# Interface changes in a minibinder against uroporphyrin-III C-methyltransferase

The target is uroporphyrin-III C-methyltransferase from Bacilli.

Target sequence: MAATPSSITDSRQPASAKMDTGVPRFVWARHSVNGAGGMGMPVSIKRIYEGASEDDGIRILVDRVWPRGVSREEAKLDHWMKEVAPSADLRKWFGHDQDRFGEFRERYLDELAGGIQKSGLERLKKIVAENRGNATLLYGAKDETHNQAVVLMEVLEDS

Starting binder sequence: QLNWREMDKDEFLSFVMYLFKDFVEETGGKGVSASAFRKALSKELGGDGDAVYELFVSLYRSLSPADAAEYASMYDLDEYIKKIV

Predicted complex (target, then binder):
Amino acid sequence: MAATPSSITDSRQPASAKMDTGVPRFVWARHSVNGAGGMGMPVSIKRIYEGASEDDGIRILVDRVWPRGVSREEAKLDHWMKEVAPSADLRKWFGHDQDRFGEFRERYLDELAGGIQKSGLERLKKIVAENRGNATLLYGAKDETHNQAVVLMEVLEDS
Amino acid sequence: QLNWREMDKDEFLSFVMYLFKDFVEETGGKGVSASAFRKALSKELGGDGDAVYELFVSLYRSLSPADAAEYASMYDLDEYIKKIV
Repeated sequence: MAATPSSITDSRQPASAKMDTGVPRFVWARHSVNGAGGMGMPVSIKRIYEGASEDDGIRILVDRVWPRGVSREEAKLDHWMKEVAPSADLRKWFGHDQDRFGEFRERYLDELAGGIQKSGLERLKKIVAENRGNATLLYGAKDETHNQAVVLMEVLEDS
Repeated sequence: QLNWREMDKDEFLSFVMYLFKDFVEETGGKGVSASAFRKALSKELGGDGDAVYELFVSLYRSLSPADAAEYASMYDLDEYIKKIV
């Protein structure tokens, strides 16, 4: 199957000729969670554009919106947990500005502790525990060290 | 390469929202209209542009008002989206 030697940070989309003549199809993916395990098992984080690997375990996208240029088939997600992602206002304010990451982290932790993301975090913890930490959080951001998946990984490891 | 005809609803909405975001950024927010965006889609997608536009409008209008507003906000398109849907 596909080996991805690669350009781990670059997901070029062809600008032209993206289409073929097929009929539009909408597929509502469902994912199930299996297993049990302890809290605090380390998870991995990975940019979704790096492609899937057998080592990823349960693949969980933690972006609010679907990543640019990735098909559902290529993503191979087990879960898309939009509800755990930072609020739209926080994401817009952050703007991927690494100088704002410290404040972003504190505000996102507040959302995870008491905001609408709290139940999403509880669900995420359950899925990770049920899989004994054999899970990878996926994100689209180019900055691999200043993003919401890093914060979530820290929260999951401290649990 | 992506085949929009095989995308699920969330993939497809994202696909079009990014094209719309590119369009708005390229024009500086000037002259944003359904007609102008359809032209932009036709330039990008050729003969498929109209079909993509019509499906997008149909799907976006099917969202609840709260979901539609949040969705537009996630792409920073709040000011423009009603001009094309």

All structures and binding outcomes here are computed predictions, not measurements.

## E70I

Binder E70, in helix 4, forms a salt bridge with target R64. With E70I, the mutant is predicted to bind more loosely than the starting design, which remains the incumbent. No reliable pose emerges, plausibly because isoleucine cannot pair with the arginine's charge.

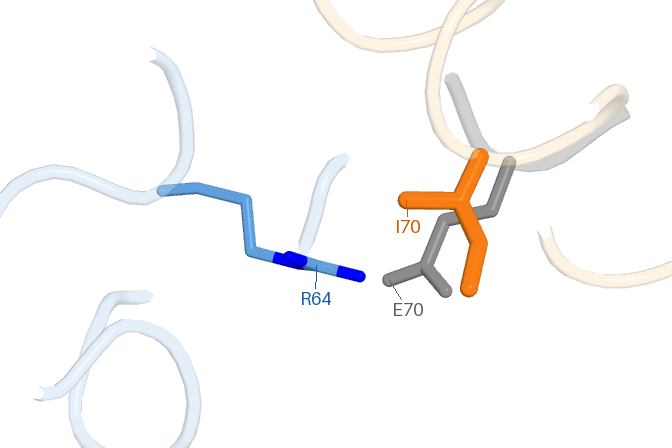
E70I overlaid on the earlier pose near target R64, with the old side chain gray, the new one orange and target residues blue. In every panel, a dashed line is a polar contact in that particular model; the description keeps to bonds found in a majority of the models.

## R5E/Y18D/S73E

Binder Y18, in helix 1, rests against target R68. Loop residue R5 has no stable partner, and S73 in helix 4 grazes target A88, R91 and K92. Predicted affinity after R5E/Y18D/S73E is reduced. The mutant cannot be placed with confidence, and no single change can be blamed.

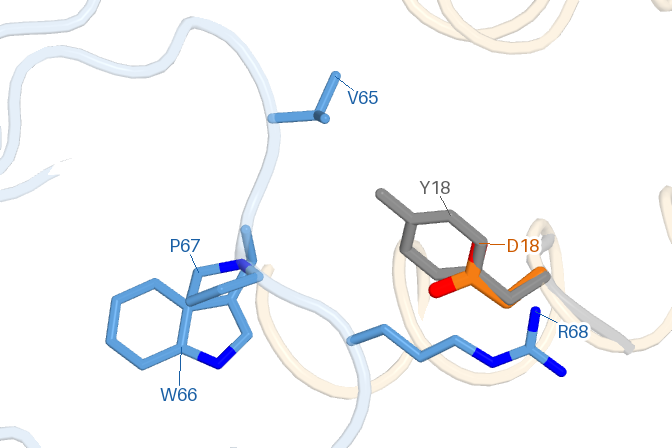
Y18D overlaid on the earlier pose, with target V65, W66, P67 and R68.

## F15W/S73E/M74W

Binder M74, in helix 4, lies against target R64, V65, A88 and R91, and its backbone hydrogen-bonds to R91. Neighbouring S73 only skims the target, and F15 in helix 1 makes no lasting contact. As a result of F15W/S73E/M74W, computed affinity roughly holds, and the incumbent stays.

In a shifted pose, binder W74 keeps the methionine's contacts, W15 remains unengaged, and E73 approaches target D89. Repulsion between these acids could mask a gain elsewhere.

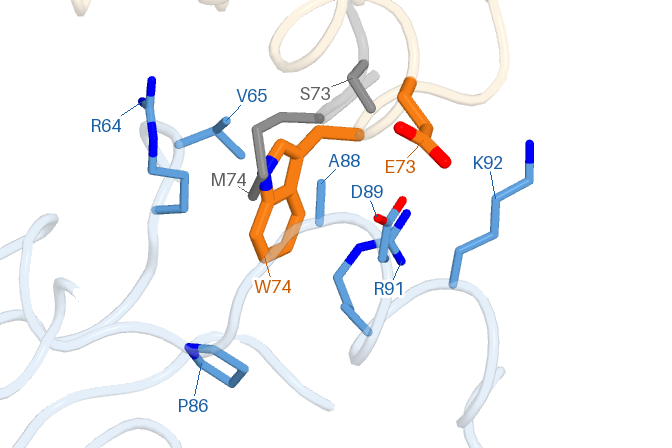
M74W and S73E, with target R64, V65, A88, D89 and R91.

## M74I

Here only binder M74 changes, at its site among target R64, V65, A88 and R91. With M74I in place, the binder is expected to bind much as before, and the change is not kept. The pose moves: isoleucine loses target A88, and binder S14 loses its hydrogen bond to target W66. The position seems to tolerate different hydrophobic shapes.

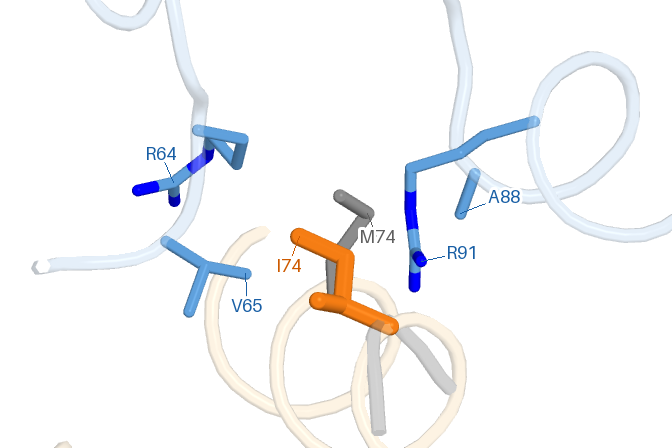
M74I, with target R64, V65, A88 and R91.

## E70D/M74W/Y75F

In binder helix 4, E70 pairs with target R64, M74 covers the adjoining patch, and Y75 touches target V65. The binder bearing E70D/M74W/Y75F is predicted to stick better than the incumbent and replaces it.

The pose shifts, but all three positions keep their partners, so the contacts do not explain the gain. A shorter acid and reshaped hydrophobic surface may simply fit better together.

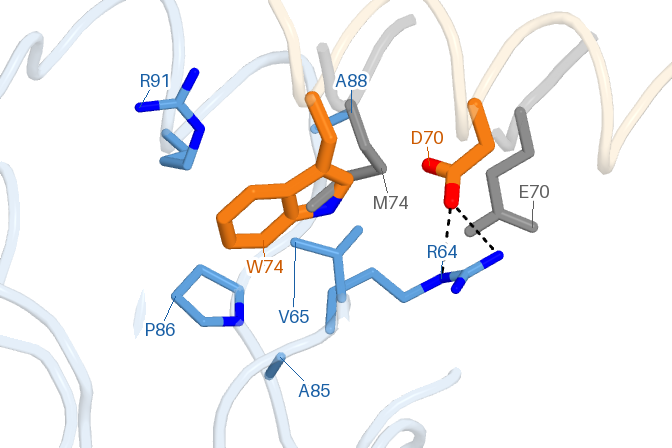
M74W and E70D, with target R64, V65, A88 and R91.

## E11F/D70W/F75Y

Binder E11, in helix 1, contacts target W66 and R72 and hydrogen-bonds to the latter's backbone. Binder D70 pairs with target R64, and F75 touches target V65. For E11F/D70W/F75Y, the direction of predicted binding is sharply downward. No dependable pose remains. Replacing two acids beside arginines with bulky rings is a likelier cause than restoring the tyrosine, though the changes are not separated.

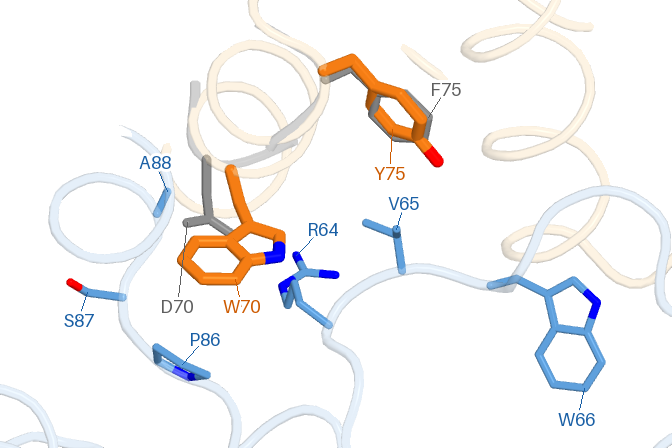
D70W and F75Y overlaid on the earlier pose, with target R64, V65, W66 and A88.

## D10S

Binder D10, in helix 1, sits against target W80 and forms a salt bridge with target K82. With D10S, the mutant is predicted to bind far more loosely. Its placement becomes uncertain, which suggests that a small hydroxyl cannot stand in for the carboxylate.

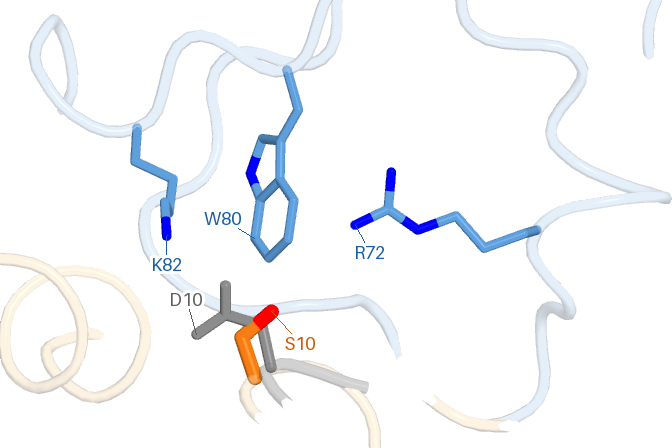
D10S overlaid on the earlier pose, with target R72, W80 and K82.

## E11Y/D76E

Binder E11 engages target W66 and R72, while loop residue D76 brushes target K92. Modelled affinity after E11Y/D76E is reduced.

The tyrosine contacts target W66, S71 and R72 and hydrogen-bonds to the V70 backbone, but binder E76 finds no partner. Binder L2 also leaves target G69 and S71, and binder D78 loses its salt bridge to K92. These losses may outweigh the new local contacts.

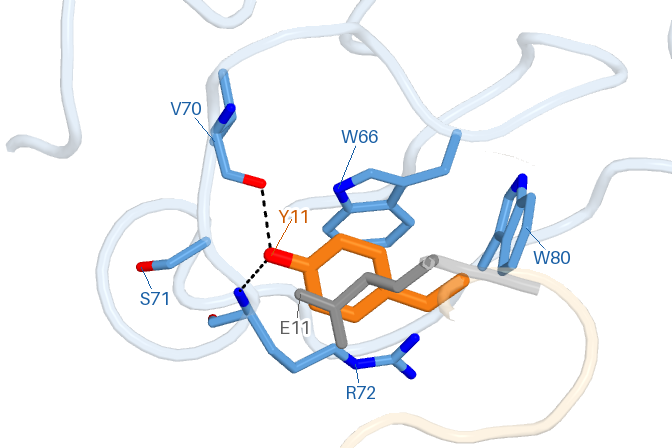
E11Y, with target W66, V70, S71 and R72.

## D78S

Binder D78, in a loop, pairs with target K92. As a result of D78S, predicted affinity decreases. Serine makes no stable contact, and binder D8 loses its salt bridge to target R72, although binder Y18 gains a hydrogen bond to the backbone of target W66. The lost charge pairs probably matter more.

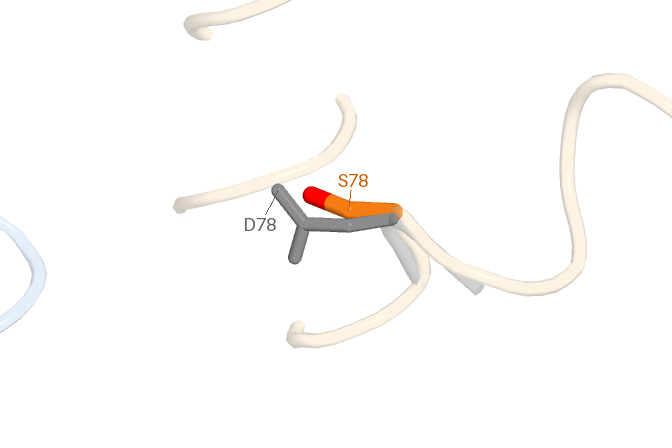
D78S, with the old binder overlaid on the new pose and no target residue near enough to draw.

## D8W

Binder D8, in the loop before helix 1, forms a salt bridge with target R72. Once D8W is made, the binder is predicted to bind more tightly, and it becomes the incumbent. Tryptophan now lies against R72. Arginine can pack well with aromatic rings, and that may be worth more here than the charge pair.

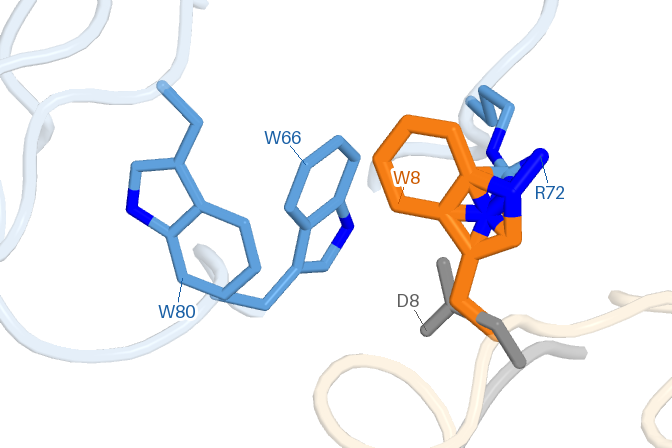
D8W, with target W66, R72 and W80.

## E11D

In the incumbent, binder E11 rests on target W66. The binder bearing E11D is expected to stick far worse. It has no convincing pose despite keeping the charge, so glutamate's extra reach, or its greater preference for helices, probably matters.

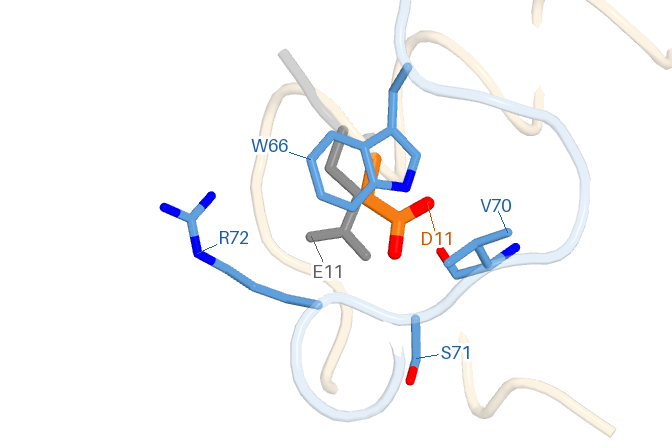
E11D, with target W66, V70, S71 and R72.

## D10I/S14L

Binder D10 contacts target W80 and K82. One turn along helix 1, S14 touches target W66 and hydrogen-bonds to its backbone. With D10I/S14L, computed binding moves steeply downward, and no trustworthy pose is found. Both changes remove polar groups, but given D10S, losing the aspartate could be enough.

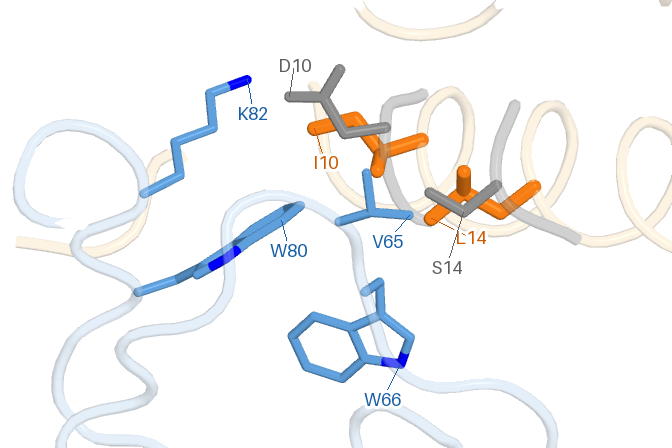
D10I and S14L, with target V65, W66, W80 and K82.

## Y18G/D78E

Binder Y18 leans on target R68, and binder D78 pairs with target K92. With Y18G/D78E, the mutant is predicted to bind more tightly, and both changes are carried forward.

The glycine's backbone hydrogen-bonds to R68, and the glutamate keeps the K92 bridge. As the pose shifts, binder D10, E11 and Y71 gain contact with target W66, S71 and V65, respectively. D10 loses its bridge to target K82, and binder E11 and S14 stop packing against W66. Removing the ring may let helix 1 resettle while the longer acid still reaches its lysine, but neither change is tested alone.

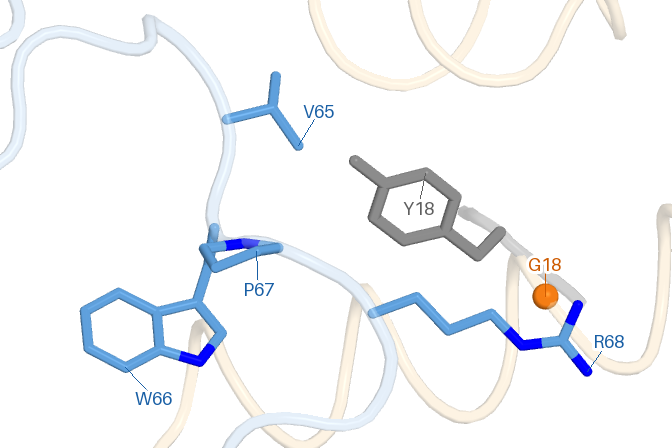
Y18G, with target V65, W66, P67 and R68.

## D10V

Binder D10 now lies against target W66 and W80, without a salt bridge. Predicted affinity after D10V is greatly reduced.

Valine touches the same tryptophans, but the pose moves. Binder W8 loses target W66, R72 and W80, while binder W4 reaches R72 and binder M7 reaches W66 and R72. Aspartate may therefore support the overall docking geometry, beyond any pairing with target K82.

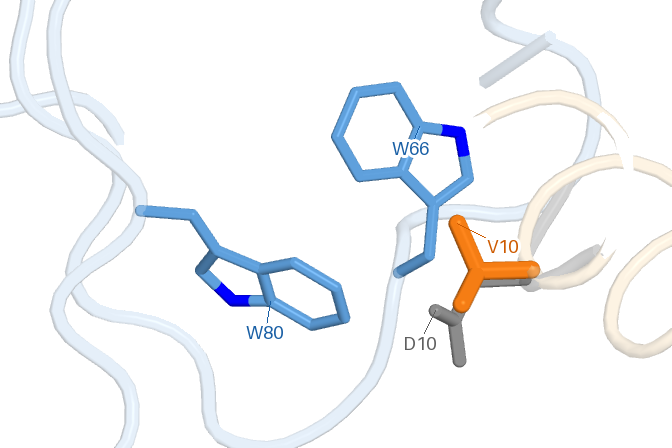
D10V, with target W66 and W80.

## L55K/S73E

Binder L55, in helix 3, has no consistent target contact, and S73 only brushes target R91 and K92. As a result of L55K/S73E, predicted affinity increases, and this mutant becomes the incumbent.

Binder K55 remains unengaged, whereas E73 contacts target A88 and forms a salt bridge with R91, making it the likelier contributor. S73E brings no net gain in the earlier combinations, so its value may depend on the pose and accompanying changes.

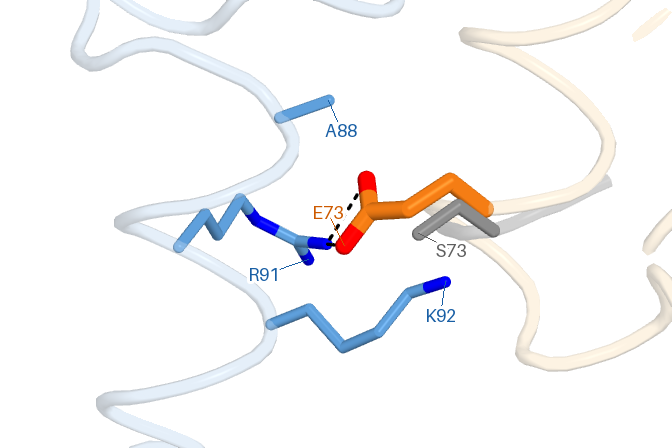
S73E, with target A88, R91 and K92.

## D8W/Y18G/L55K/E70D/S73E/M74W/Y75F/D78E

The best design carries these changes and is predicted to bind far better than the start, with a confidently modelled interface.

Final binder sequence: QLNWREMWKDEFLSFVMGLFKDFVEETGGKGVSASAFRKALSKELGGDGDAVYEKFVSLYRSLSPADAADYAEWFDLEEYIKKIV

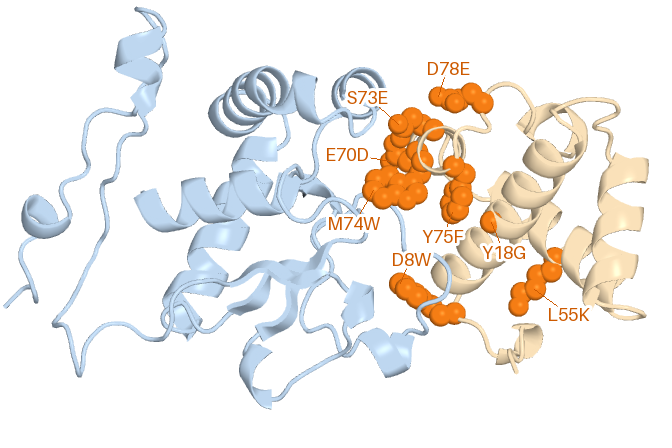
The final complex, with the target pale blue, the binder pale orange and side chains that differ from the start as orange spheres.

The predictions favor acids facing the target's basic residues: binder D22, D70, E73 and E78 pair with target R68, R64, R91 and K92, respectively. They also favor aromatic packing, with binder W8 against target W66, R72 and W80, and binder Y71, W74 and F75 around target V65 and R68. Position 74 accepts several hydrophobic side chains.

In binder helix 1, the favored arrangement keeps D10 and E11, with small S14 and G18 hydrogen-bonding to target W66 and R68. The predictions argue most strongly against replacing binder D10 or shortening E11, and also against removing the charge at positions 70 and 78. Aromatic residues at position 11 look unfavorable too, though they appear only alongside other changes.